# A nanobody against DNA polymerase III subunit chi

A histidine sits in a helical stretch of the target, between a glutamate and a tyrosine. Its ring can donate a hydrogen bond, accept one, or lie flat against another side chain. The target is DNA polymerase III subunit chi from a Candidatus Competibacteraceae bacterium, possibly a single domain of it, and the binder is a 122-residue nanobody. Every structure here, and every conclusion about binding, is computed rather than measured.

Target sequence: MPDHKENGRALLACRLADKAYRLGHTVYLFTASEPQAMALDDLLWTFRQDSFVPHERYPIASEDGSPVLIGTAPPVEVNAQVLINCTEALPAGFEHYERIVELVDSKTEVLAKSRERFRQYRDQGFAPETHKL

Starting nanobody: QVQLVESGGGSVQPGESLRLSCQASGRISDFNYVAWYRQAPGKQRELVARIWPSGRTLYGDSAWGRFTISRDNTRNTVYLQMTSLNVEDTAVYYCNGSRPPPGTREGFTYYWGRGTQVTVSS

Residues are numbered sequentially along each chain, not by an antibody scheme. Each variant is compared with the parent sequence, the best design up to that point. The starting nanobody has no reliably predicted position on the target.

## CDR3 and its neighbouring loops

The E106I variant is predicted to bind about as strongly as the parent sequence. The edit replaces a CDR3 carboxylate with a branched hydrocarbon, but neither version settles convincingly on the target, so there are no contacts to compare. The edit is set aside.

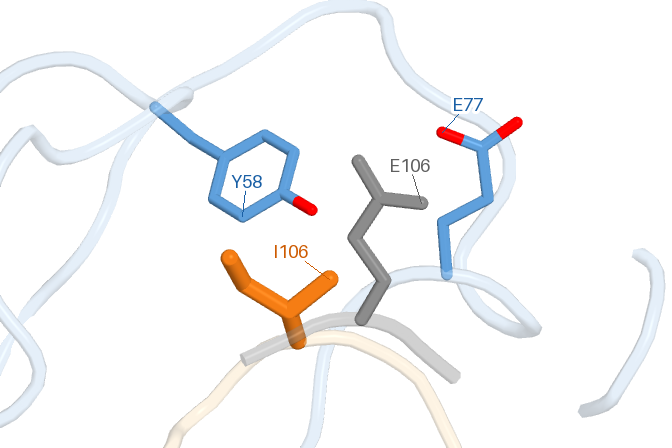
E106I near target Y58 and E77, with the old side chain in gray, the new one in orange and target residues in blue. Only one of the repeated predictions is pictured each time, with dashes for its possible hydrogen bonds; some don't hold up in repeat predictions, and the text doesn't count them.

With N32I, S54D, E106Y and F108E together, predicted binding suffers. These edits span all three CDRs and add net negative charge. The placement stays uncertain, so the loss cannot be traced to any contact or single edit, and none is kept.

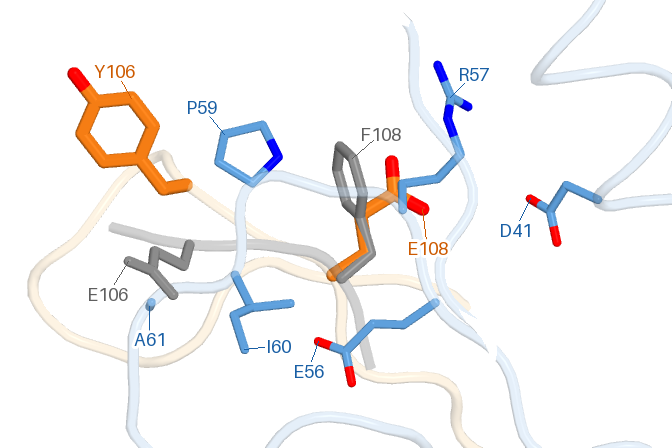
F108E and E106Y, with the old binder laid onto the new pose, near target residues including E56, R57, P59 and I60.

The next edit is T104R, in CDR3, and the predicted hold on the target is tighter. The arginine has no lasting contact of its own, so contacts do not directly explain the gain. Its charge may suit a surface rich in glutamates, or it may alter the shape of the loop. This variant becomes the parent sequence, and it has a defined pose, with CDR3 along target V76 to N79 and CDR2 beside target Y97 and E98.

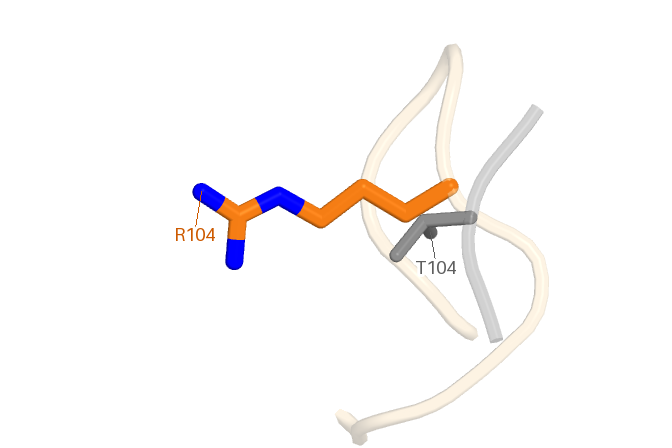
T104R, with no target residue close enough to be drawn.

## Around target H96 and E98

When N32H, S54M, L58Y and R105K are combined, predicted engagement of the target wanes. In the parent sequence, binder N32 hydrogen-bonds to the backbone of target H96, whereas the histidine turns to target N79. Binder M54 trades the serine's hydrogen bond to target E98 for a backbone bond and packing against target H25, E98 and R99. The tyrosine at binder position 58 keeps target G125 but loses F126, and binder K105 gains a salt bridge to target D64.

Meanwhile, binder W52 gives up its bond to the target H96 backbone and its contact with Y97. The new polar contacts apparently do not repay the losses around these rings, though no one edit can be blamed. All four are dropped.

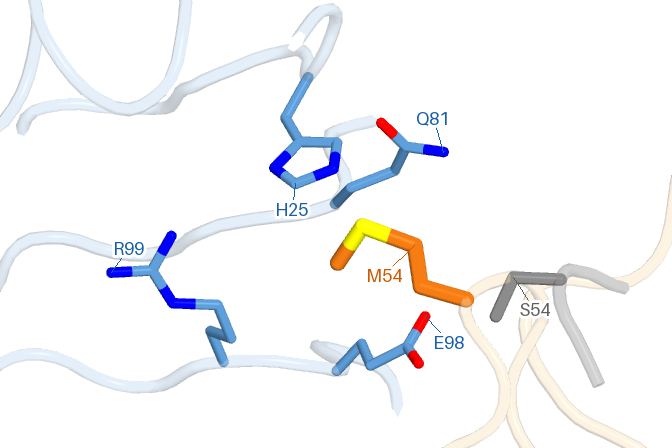
S54M beside target H25, Q81, E98 and R99.

The variant with N32Y and Y110R is expected to bind far less strongly. Both original residues address target H96: binder N32 bonds to its backbone, and binder Y110 bonds to and rests against both it and E95. After the edits, the model finds no dependable pose. A tyrosine may be too bulky for the asparagine's place, but this pair cannot separate the two effects, and it is discarded.

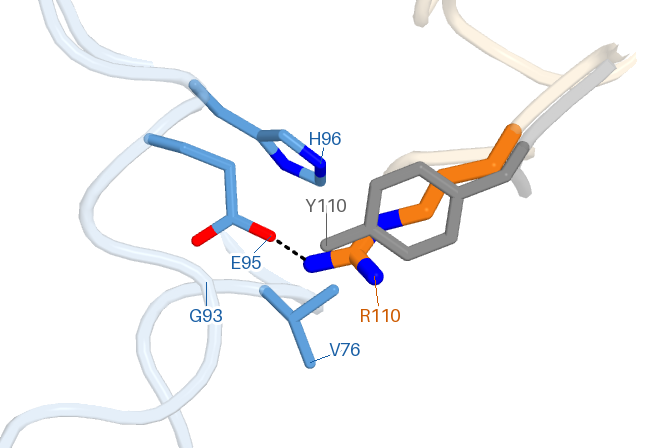
Y110R beside target V76, G93, E95 and H96.

## CDR3 along target V76 to N79

With G107H, predicted binding suffers badly. Binder G107 makes a main-chain hydrogen bond with the backbone of target E77, and with histidine there the whole pose becomes uncertain. Glycine allows a close approach and backbone angles that other residues resist, and either property could matter here. The glycine stays.

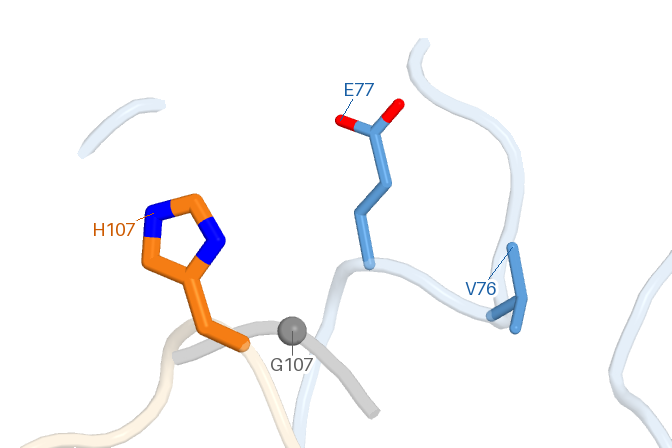
G107H beside target V76 and E77.

E106I returns, now alongside R104, and the modelled hold is looser. Binder E106 only grazes target Y58, I60, E77 and N79, yet the isoleucine variant cannot be placed reliably. Such light contacts do not account for the loss, and an effect on the loop next to binder G107 is one possibility. The parent sequence stands.

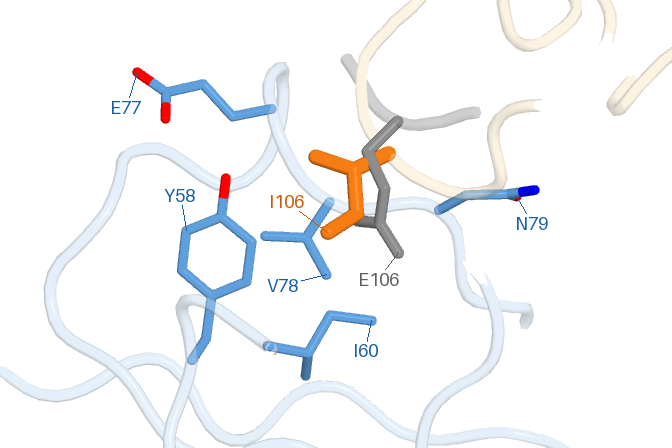
E106I among target Y58, I60, E77, V78 and N79.

With R105N and F108V, computed engagement weakens. Binder F108 lies against target V76, V78, N79 and H96, and its backbone bonds to that of V76. The smaller valine reaches only V76 and H96 and lacks the backbone bond. Binder N105 finds target P59 and the backbone of I60, where the arginine merely brushed E63 and N79. Elsewhere, binder R50 gains contact with target F126, while binder N32 loses its bond to H96. The missing aromatic ring is a plausible cause, though it is not tested alone. Neither edit is kept.

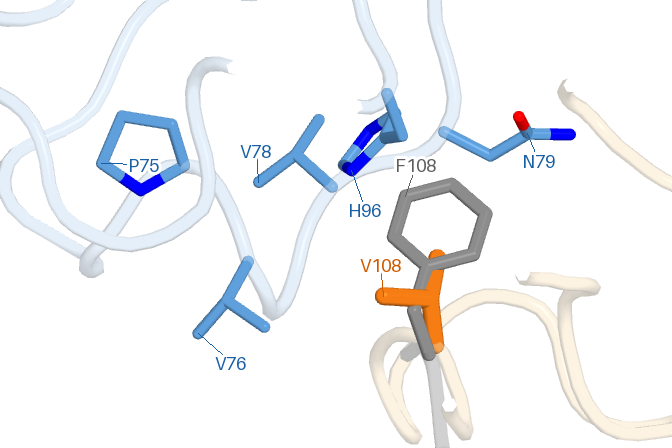
F108V beside target P75, V76, V78, N79 and H96.

The P101R variant is predicted to bind less strongly. Neither residue holds a steady contact with the target, but the surroundings shift. Binder F108 loses its packing and backbone bond with target V76, and binder W52 loses its bond to H96. Binder R50 gains contact with target E95 and F126, and binder R105 with target T26. Removing a rigid proline may rearrange CDR3, and the edit is set aside.

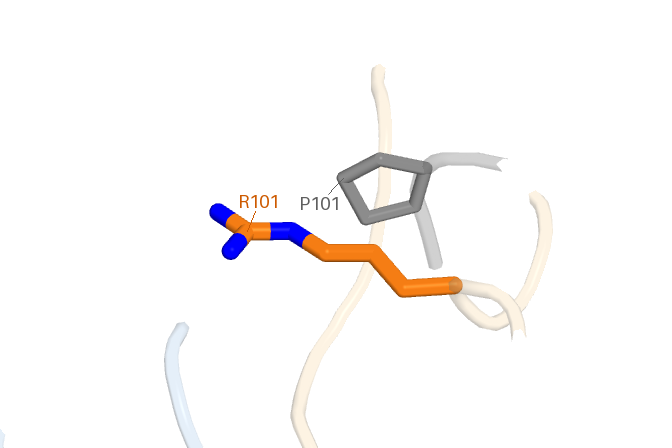
P101R, with no target residue near enough to be shown.

## CDR2, CDR1 and the patch at target Y97 and F126

When W52F, P53S, P101R and E106I come together, predicted binding improves. Binder F52 keeps the tryptophan's packing against target Y97, E98 and F126, although it has no ring NH to bond with the H96 backbone. Binder S53 and R101 make no lasting contact, and I106 only skims target Y58 and E77. Binder R50 gains a hydrogen bond to target Q124, while binder P100 and R105 meet target N79 and T26, respectively. Binder F108 loses its backbone bond to target V76, and Y110 its packing against target E95.

P101R and E106I each lower predicted binding when made alone in the same parent sequence, so the gain presumably comes from the CDR2 edits or from the combination. All four are carried forward.

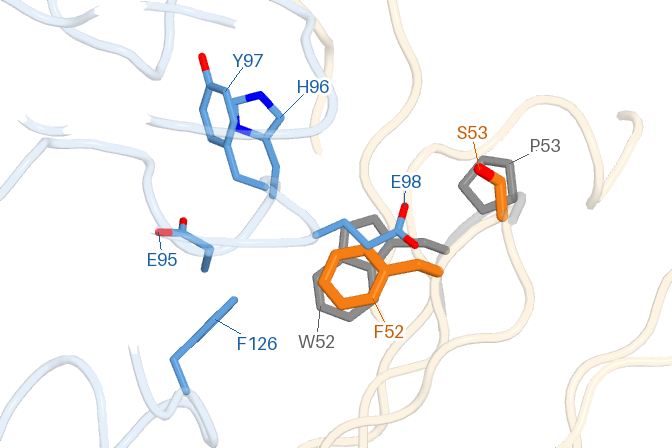
W52F and P53S beside target E95, H96, Y97, E98 and F126.

The edit F31M follows, in CDR1, and the expected hold is tighter. Neither side chain stays in touch with the target, so the contacts offer no explanation. The flexible methionine might help position the neighbouring binder N32. It joins the parent sequence.

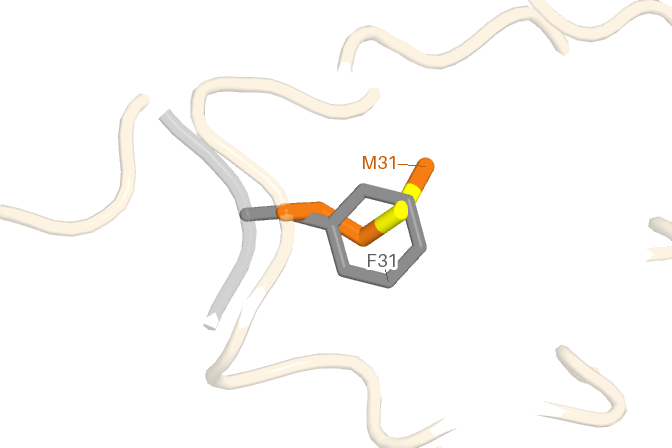
F31M, with no target residue within drawing distance.

## Target E95, E98 and the loop at N79

With R56I and Y110R, modelled engagement intensifies. Binder R56 bonds to the backbone of target E98 but brings its positive charge close to target R99. Isoleucine gives up the bond, removes the like-charge pairing and nestles against E98. Binder R110 preserves the tyrosine's hydrogen bond and packing with target H96, and turns the bond to E95 into a salt bridge. Both edits make electrostatic sense, and both are kept. The earlier loss with Y110R therefore probably reflects N32Y or the different parent sequence.

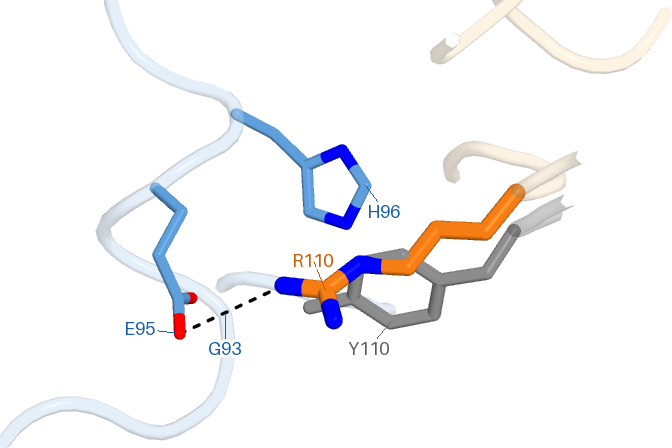
Y110R beside target G93, E95 and H96.

The variant carrying R50H, L58Y, P100T and R105F is predicted to bind far less strongly. By now binder R105 is extensively engaged: it lies against target T26, I60, L69 and N79 and hydrogen-bonds to the backbones of S66 and N79. Phenylalanine cannot supply an arginine's side-chain bonds. The edits also disturb binder R50, bonded to target Q124, and binder L58, resting on target G125 and F126, while binder P100 only brushes target N79. No trustworthy pose remains, the blame cannot be divided, and the set is dropped.

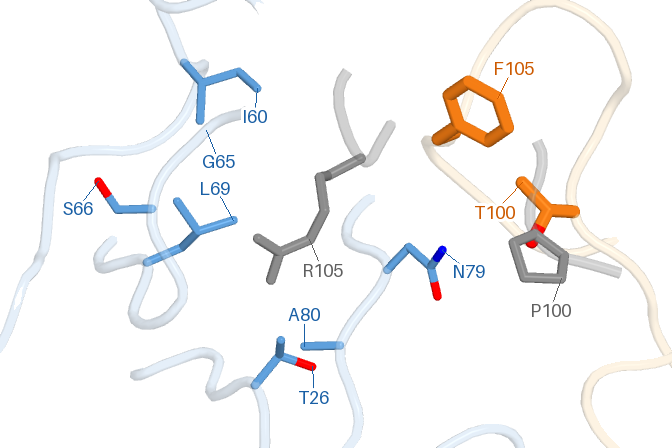
R105F and P100T near target T26, I60, S66, L69 and N79.

With the reversal R110Y, predicted binding suffers. Tyrosine still hydrogen-bonds to target E95 and H96, but the salt bridge and the packing against H96 are gone. This single edit shows that arginine is favored here in this parent sequence, probably because its flat, charged tip serves both the glutamate and the ring. R110 stays.

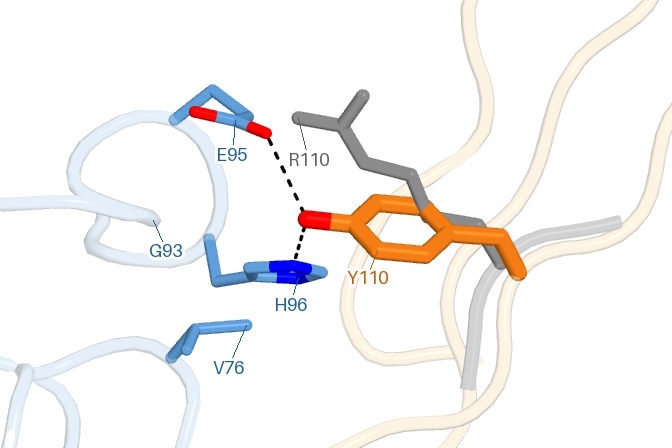
R110Y beside target V76, G93, E95 and H96.

For S98T, P100A, R104L and R110Q together, the predicted hold is much looser. Binder S98 hydrogen-bonds to target H96, whereas threonine only leans on it. Binder Q110 loses the salt bridge to target E95 and scarcely reaches H96. Binder L104 only skims target I60 and E63, against which the arginine has come to rest, and A100 grazes target N79 as the proline does. Losing polar contacts to H96 and E95 is a likely contributor, although no edit is isolated. None is kept.

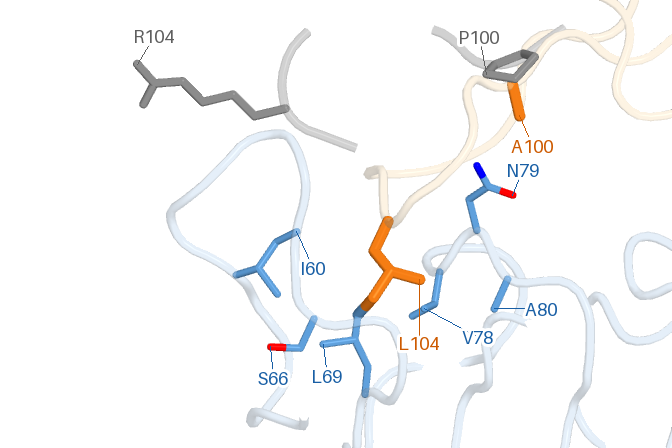
R104L and P100A, with the old binder laid onto the new pose, near target I60, S66, L69, V78 and N79.

## The assembled interface

The best design carries F31M, W52F, P53S, R56I, P101R, T104R, E106I and Y110R. It is predicted to bind far better than the starting nanobody, and its interface is modelled with confidence.

Final nanobody: QVQLVESGGGSVQPGESLRLSCQASGRISDMNYVAWYRQAPGKQRELVARIFSSGITLYGDSAWGRFTISRDNTRNTVYLQMTSLNVEDTAVYYCNGSRPRPGRRIGFTRYWGRGTQVTVSS

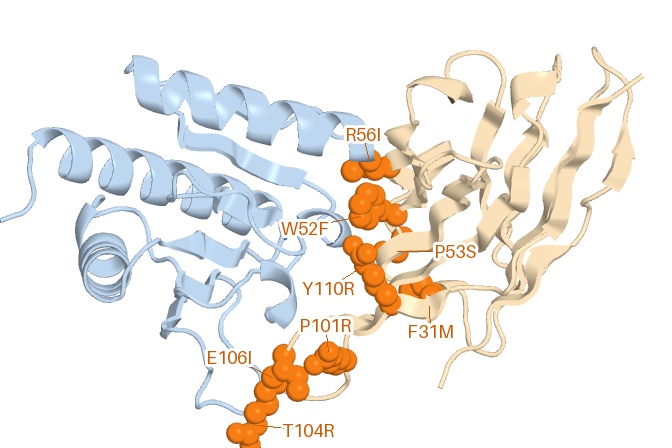
The whole final complex, with the target in pale blue, the binder in pale orange and the side chains that differ from the start as orange spheres.

The predictions favor a binder that surrounds target H96. Small polar side chains at binder positions 32 and 98 bond to it, aromatic rings at 33 and 108 enclose it, and an arginine at 110 engages it while pairing with target E95.

Along target E77 to N79, they favor backbone pairing through binder G107 and R105, with the long side chains of R104 and R105 reaching toward target I60. On the other flank, nonpolar binder F52, I56 and L58 cover target Y97, E98, G125 and F126, while binder Y37, L47 and R50 hold target Q124.

The clearest things to avoid are a bulky side chain at binder position 107 and the loss of arginine at 110. Combined edits suggest, less firmly, avoiding rings at binder position 32, tyrosine at 58, a small residue at 108 and positive charge near target R99. Binder positions with little or no contact, such as 31, 101 and 106, also shift predicted binding, so they are best judged in the sequence that will carry them.